A tryptophan near the target's C-terminus offers a binder two things at once: a broad aromatic ring to lie against and a backbone available for hydrogen bonding. It belongs to a largely helical site on the GRIP and coiled-coil domain-containing protein 2-like protein of Hydra vulgaris, and the binder is a 70-residue minibinder. All structures and effects on binding described here come from computational prediction, not laboratory measurement.

Target sequence: MNSQIKKNEHVTVLLRESEANSSRLDDQVKLLKDEIRRLERNVEREQALSNLEYLKNVIIKFLKVGSMEREQLIPVLCTMLKLSNEEKQFLLEYAKGAESDSGGQGNTWTNYMYRWAGVS

Starting binder: SRREELKRIIDELVAAETEEEAERAFSAAQRLYDSAMRDGISVNDPIVQGILKVRMAAGIARRMFRALNN

Predicted starting complex, target first:
Amino acid sequence: MNSQIKKNEHVTVLLRESEANSSRLDDQVKLLKDEIRRLERNVEREQALSNLEYLKNVIIKFLKVGSMEREQLIPVLCTMLKLSNEEKQFLLEYAKGAESDSGGQGNTWTNYMYRWAGVS
Amino acid sequence: SRREELKRIIDELVAAETEEEAERAFSAAQRLYDSAMRDGISVNDPIVQGILKVRMAAGIARRMFRALNN
């Protein structure tokens, strides 16, 4: 009786130690998973910053350059901004209309937008 | 008039320098569209077509500024 009780107590202690070790390992796994997710977000952020700088330059060129160069930028803008076919057609119409330099282009986006929307 | 309001929305869109400003122009165009539809104006009416074009431009501007803010 006394010997069996001591054996059961020993097994119980060993089980509790194993359960505690398993819990510590589970906590470590959780922390490592959170760290991995954090690192993955950082990699995505760094890639997005590089793509953002390129996108800024494409947008700036699109706003400043003549119609032919604007048309060359449209595929890039459509890809980077994930534009629909309708939005692509808008940009094509914009590039075509902004090319009207011979009329002493008002040079303002406002004047083009008025004519394009039919309010001027 | 709807024509004058559309011109104001265009001015707002052209002046936009942030995603929030482009969003305001988009929302204003949407409200003007909804108002025109409530009044029974044909979707083929030149004013409604103009509203839809401006809303499209505001949506693209919003996406550009969103990308720049990231």

That tryptophan is target W116, met by binder K53. From there the binder's third helix runs along the target, with M56, A57 and I60 around target F90, R63 in a salt bridge with target E87, and M64, A67 and L68 against a patch formed by target L55, K56 and I59. The first helix covers target W109, M113, Y114 and V119, with binder D11 hydrogen-bonded to Y114.

Each trial makes one or more mutations in the incumbent, the best design so far, and is judged against it. Mutations always refer to the binder.

## Trial 1: V14L

In the binder's first helix, V14L is predicted to leave binding as it is. Valine touches target W109, and the longer leucine also reaches T110 and M113. The added nonpolar contact brings no clear benefit in this design, and the starting binder remains the incumbent.

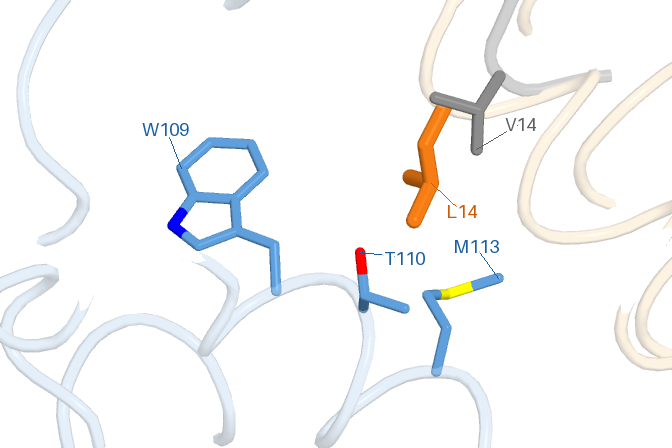
V14L beside target W109, T110 and M113, with the old side chain in gray, the new one in orange and target residues in blue. Each close-up shows one of several predicted models, with close polar atoms joined by dashes; only those that persist from model to model count as bonds in the text.

## Trial 2: R3E

R3E, within the binding region, has a neutral influence on modelled binding. Arginine lies against target V119 and hydrogen-bonds to its backbone, whereas glutamate only grazes it. Binder K7 picks up contact with target S120, including a hydrogen bond to its backbone, and binder M56 loses target F90. The gains may offset the losses. R3 stays.

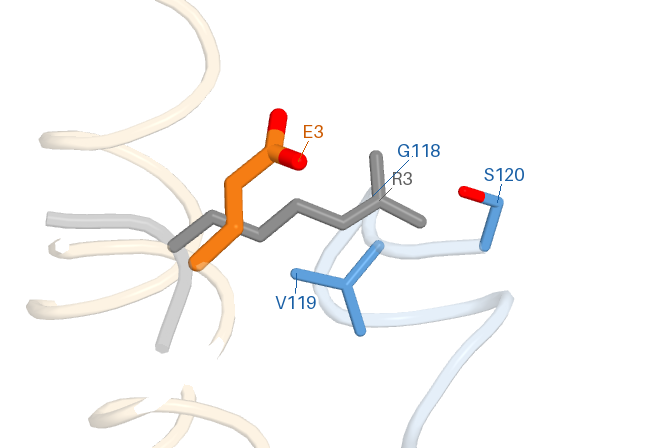
R3E near target G118, V119 and S120.

## Trial 3: E23D

E23D is expected to come out level with the incumbent. Position 23 is in the second helix, where neither acidic side chain makes lasting contact with the target. A hydrogen bond appears far away, between the backbone of binder L68 and target K56, without changing the result. The mutation is not kept.

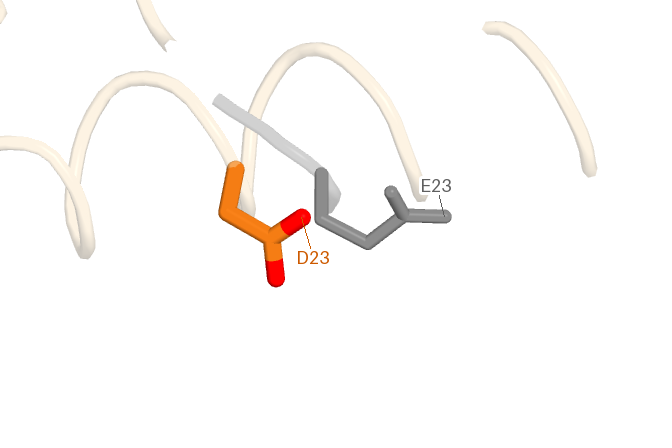
E23D, with no target residue close enough to be drawn.

## Trial 4: I60V

Given I60V, the binder's predicted affinity for the target rises. Isoleucine, in the middle of the third helix, contacts target E87, F90 and L91. Valine is one carbon smaller and keeps E87 and L91 while letting go of F90. Further along, binder R63 gains a hydrogen bond to the backbone of target L81, and binder L68 reaches target I60. The smaller side chain may let the helix settle better along its length. The I60V design becomes the incumbent.

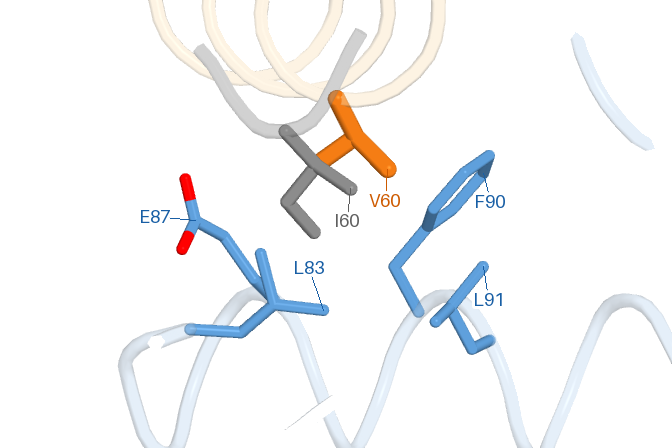
I60V among target L83, E87, F90 and L91.

## Trial 5: K53R

Computed binding with K53R worsens. Both side chains carry a positive charge, lie against target W116 and hydrogen-bond to its backbone, so the contacts do not explain the loss. Arginine's broad, flat tip may simply fit less well than lysine's small amino group. K53 is retained.

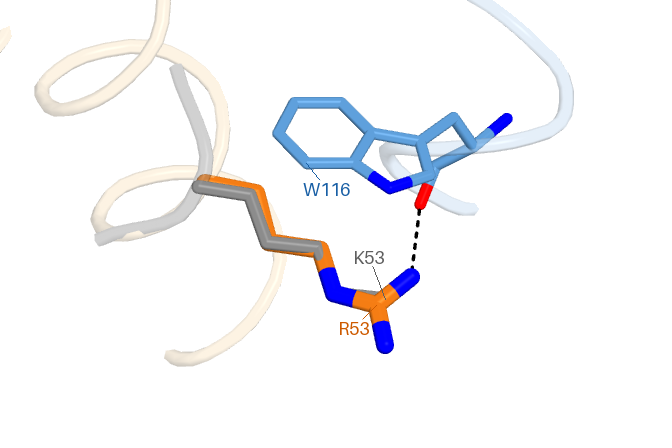
K53R next to target W116.

## Trial 6: A61L

In the third helix, A61L is predicted to strengthen binding. Alanine makes no consistent contact with the target, while leucine extends to the ring of target F90. Covering an aromatic surface with an aliphatic side chain shields both from water, which probably accounts for the gain. The incumbent now carries I60V and A61L.

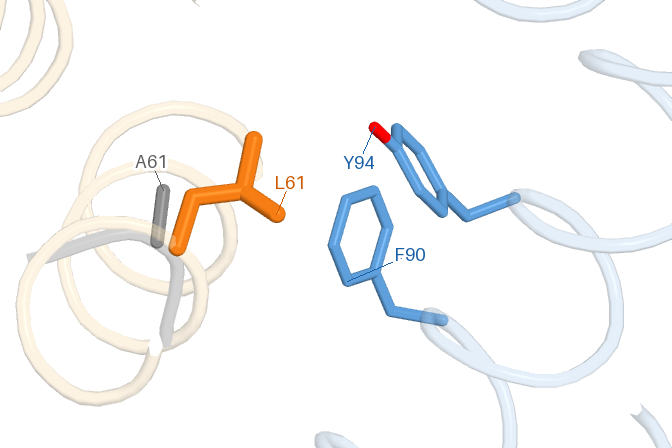
A61L near target F90 and Y94.

## Trial 7: I47Y and L68F

I47Y and L68F together strongly disfavor binding in the model. Binder I47 brushes target V119, and tyrosine there has no stable contact. At the far end of the third helix, leucine 68 rests on target K56, I59 and I60, whereas phenylalanine gives up K56 and adds L63. Either aromatic ring could be a poor fit, and this trial alone cannot divide the cost. Neither is kept.

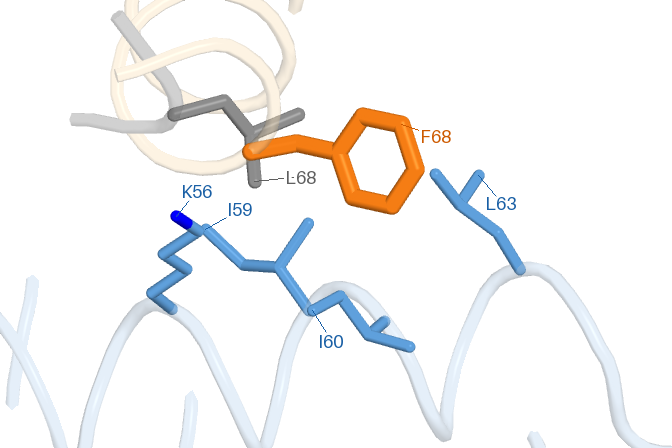
L68F among target K56, I59, I60 and L63.

## Trial 8: G50Y

G50Y is expected to fall behind the incumbent. Glycine 50, in the third helix, only skims target A117, while tyrosine makes firmer contact with A117 and G118. A plausible reading is that the target passes close here and a large ring crowds it, despite the added contact. G50 stays.

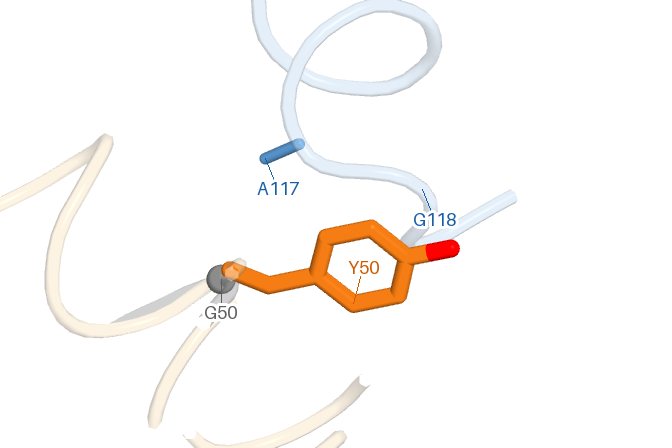
G50Y beside target A117 and G118.

## Trial 9: G50V and M64E

Given G50V and M64E, predicted binding drops sharply. The model cannot place the binder with confidence, so there are no new contacts to read. In the incumbent, binder M64 lies against target I59, F62 and L63, a hydrophobic surface where a carboxylate would be costly to bury. Valine also adds a branched side chain near target A117. Either could be responsible, and both are discarded.

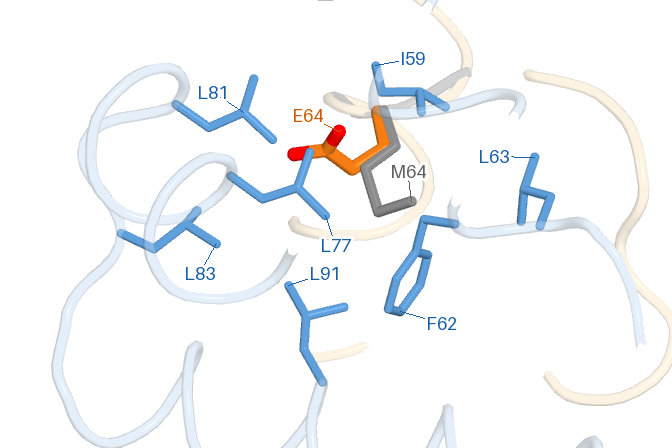
M64E laid onto the earlier design's pose, among target I59, F62, L63, L77, L81 and L91.

## Trial 10: K7R and L61D

Modelled binding with K7R and L61D worsens greatly. Binder K7 had rested on target Y114 and V119, and binder L61 on target F90, but the variant has no reliable placement. K7R preserves charge, while L61D replaces a helpful hydrophobic side chain with a short acid. That makes L61D the likelier cause on chemical grounds, though the two are not separated. The incumbent stands.

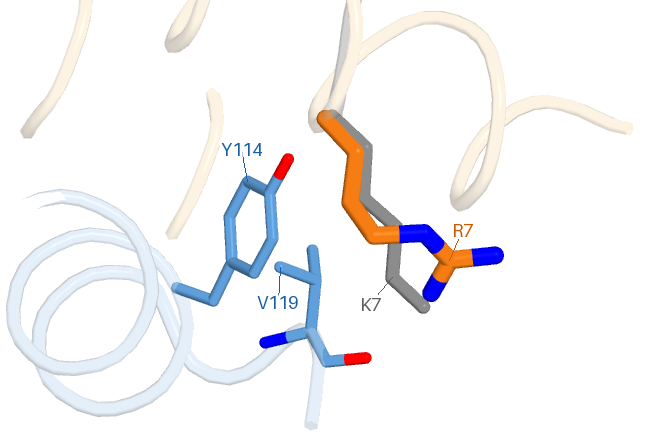
K7R laid onto the earlier design's pose, beside target Y114 and V119.

## Trial 11: I10W and P46L

In the first and third helices respectively, I10W and P46L are predicted to weaken binding severely. No dependable bound structure emerges. Binder I10 had fitted against target M113 and Y114, where tryptophan may be too large. Binder P46 had lightly touched target A117, and replacing a proline could also alter the local backbone. The share of each is unknown, and neither is carried forward.

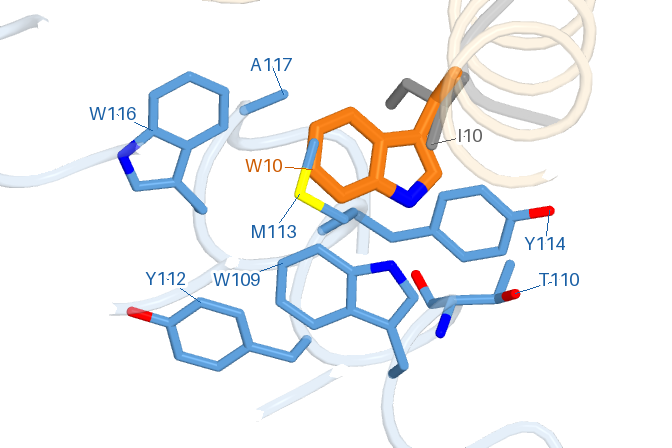
I10W laid onto the earlier design's pose, near target W109, M113, Y114 and W116.

## Trial 12: L68F

On its own, L68F disfavors computed binding. As in trial 7, phenylalanine keeps target I59 and I60, loses K56 and reaches L63. The patch seems to suit leucine's shape better than a rigid ring. The loss is smaller than that of the pair, suggesting that I47Y added a cost of its own there. L68 stays.

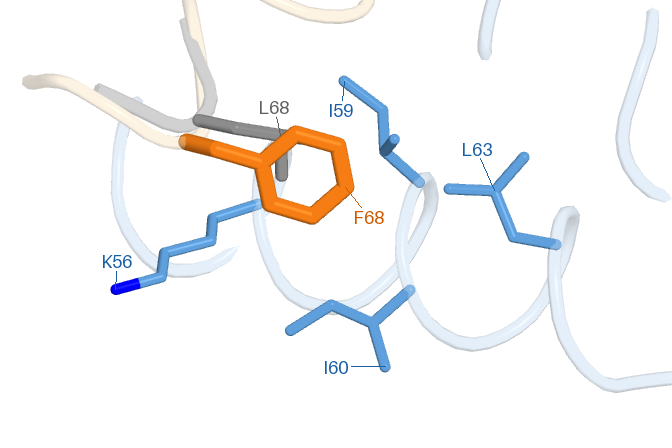
L68F against target K56, I59, I60 and L63.

## Trial 13: K53E

K53E is expected to finish far behind the incumbent. The model finds no convincing way to seat this variant. Lysine donates a hydrogen bond to the backbone of target W116, which a charged glutamate cannot do. Since arginine keeps that bond and still loses ground, the position appears to depend on lysine's shape as well as its chemistry. K53 is again retained.

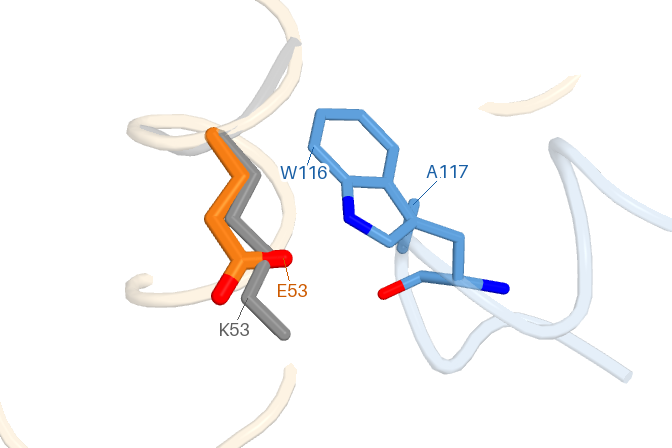
K53E laid onto the earlier design's pose, near target W116 and A117.

## Trial 14: A67E

Given A67E, predicted binding stays level. Alanine, late in the third helix, touches target L55, and glutamate extends the contact to I59 and L81. Its methylene groups may cover these hydrophobic residues while the charged tip stays near solvent, for little net change. The incumbent keeps A67.

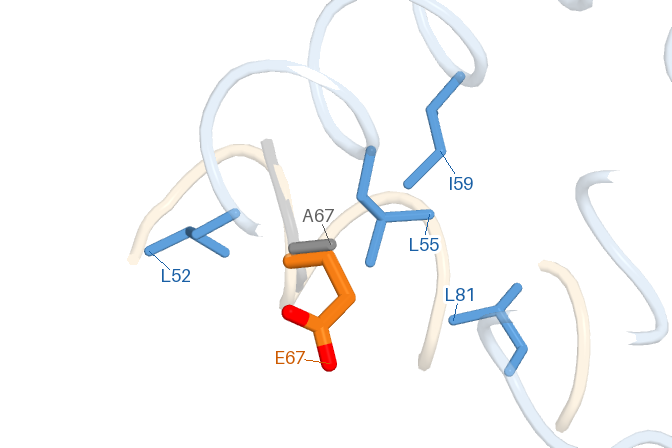
A67E near target L52, L55, I59 and L81.

## Trial 15: N70T

Modelled binding with N70T holds. At the binder's last position, both residues touch target L52 and hydrogen-bond through their backbone to target K56. A bond made by the main chain need not depend on the side chain, which fits the result. N70 stays.

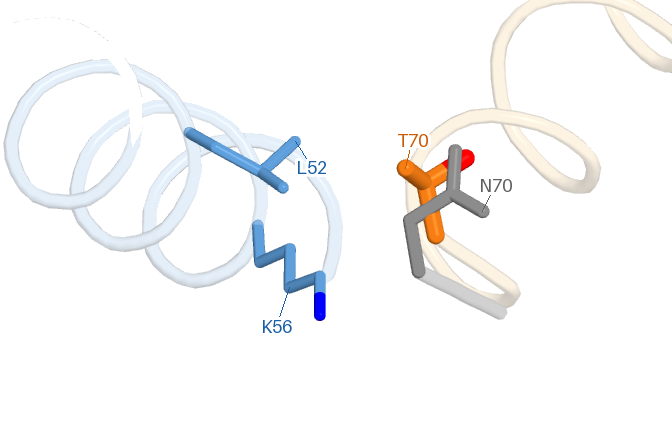
N70T beside target L52 and K56.

## Trial 16: V54I

In the third helix, V54I is predicted to leave binding essentially unchanged. Valine makes glancing contact with target W116 and A117, and isoleucine sits more fully against both. There seems to be room for the extra carbon but little reward for it. The mutation is set aside.

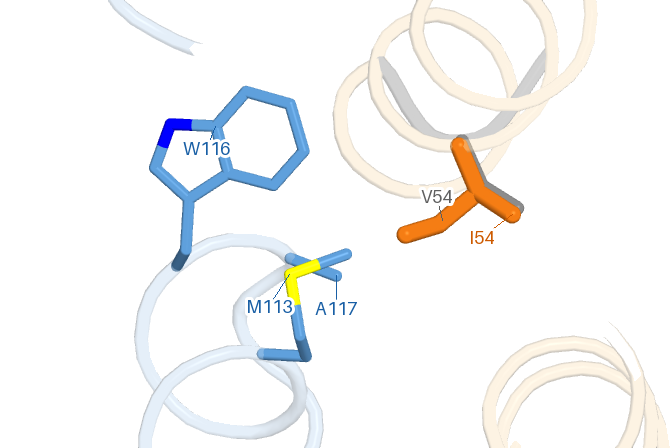
V54I near target M113, W116 and A117.

## Trial 17: V14L

V14L, now made in the design carrying I60V and A61L, favors binding in the model. Leucine again extends valine's contact with target W109 to T110 and M113, and this time it also reaches Y94. Binder I10 loses its contact with target M113.

The same mutation was neutral in trial 1. The intervening changes may have positioned the binder so that leucine can bridge the target helices bearing Y94 and W109, which makes a neutral mutation worth revisiting once the interface changes. V14L joins the incumbent.

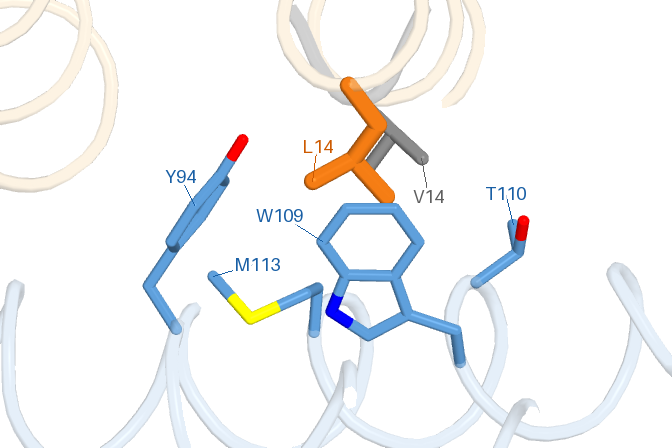
V14L among target Y94, W109, T110 and M113.

## Trial 18: A57F

A57F is expected to come out well behind the incumbent, by a large margin. Alanine, in the third helix, sits against target F90 and W116. Phenylalanine keeps F90 and reaches Y94 and M113, but loses W116. Binder I10 regains target M113, yet binder L14 loses target Y94, and binder V60 and L61, both touching target F90 in the incumbent, lose it. The ring appears to wedge into an occupied space and displace its neighbors. A57 stays.

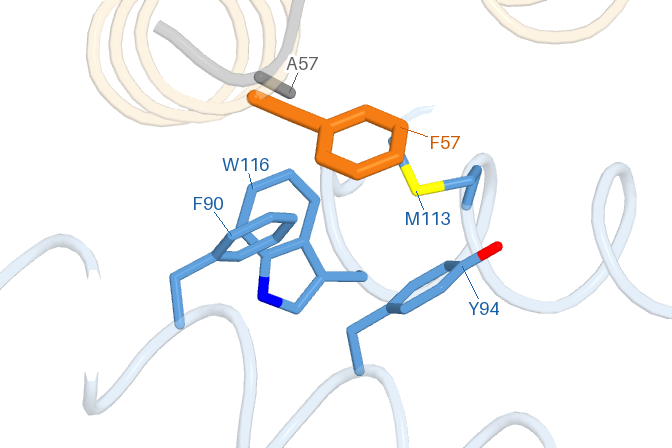
A57F among target F90, Y94, M113 and W116.

## Trial 19: L6A and A67E

Given L6A and A67E, predicted binding rises. In the first helix, alanine keeps leucine's contact with target V119. Glutamate 67 again adds target I59 and L81 to L55. Binder R3 moves its hydrogen bond from the backbone of target V119 to that of S120, binder K7 gains S120, and binder I10 recovers target M113. Binder R63 loses its salt bridge with target E87.

Trimming position 6 may let the target's tail lie differently against the first helix. However, L6A is never tried alone, and A67E was neutral only in an earlier design, so the gain belongs to the pair. Both are kept.

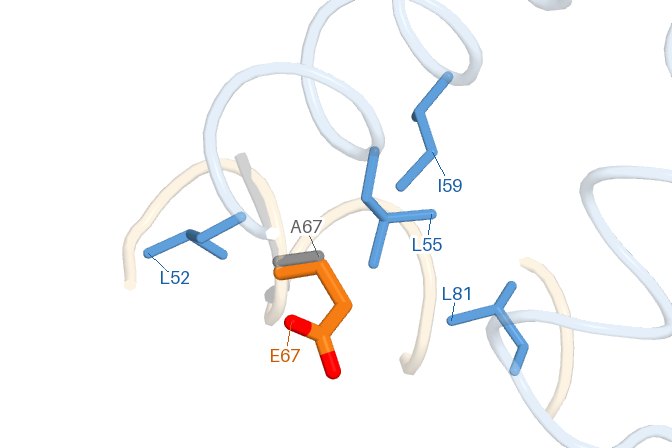
A67E beside target L52, L55, I59 and L81.

## The final design

The best design overall carries L6A, V14L, I60V, A61L and A67E. It is predicted to bind far better than the starting binder, and its interface is modelled with confidence.

Final binder: SRREEAKRIIDELLAAETEEEAERAFSAAQRLYDSAMRDGISVNDPIVQGILKVRMAAGVLRRMFRELNN

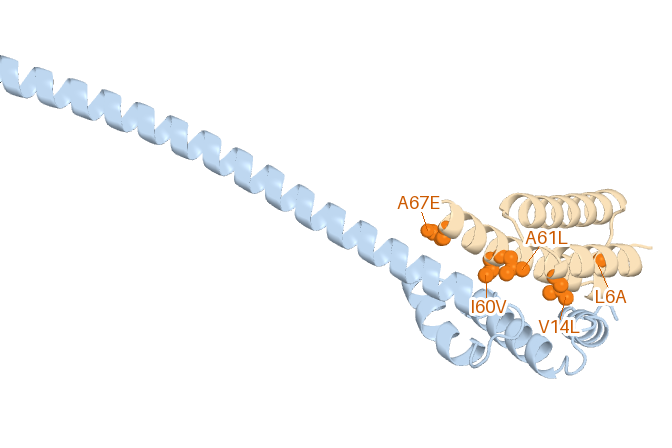
The whole final complex, with the target in pale blue, the binder in pale orange and the side chains that differ from the start as orange spheres.

## What this target wants from a binder

The predictions favor closely fitted aliphatic side chains around target F90, Y94 and W116. On the binder's third helix, that means alanine at 57, valine at 60 and leucine at 61. Lysine is preferred at 53, where it meets both the side chain and backbone of target W116. Further along, binder M64 and L68 cover the hydrophobic patch around target I59, and binder R63 hydrogen-bonds to the backbone of target L81.

On the first helix, the predictions favor leucine at 14, reaching target Y94 and W109, once V60 and L61 are in place. Binder I10 and D11 engage target Y114 in both the starting and final designs, while R3 and K7 meet the target's tail. Alanine at 6 and glutamate at 67 are favored as a pair. Positions 3, 23, 54 and 70 tolerate the substitutions tried.

The predictions argue against aromatic rings at 50, 57 and 68, and against arginine or glutamate at 53. Acids at 61 or 64 and tryptophan at 10 also look risky, though each is seen only alongside another mutation. Added contact alone is a poor guide here: the modelled interface rewards side chains that fill available space without displacing their neighbors.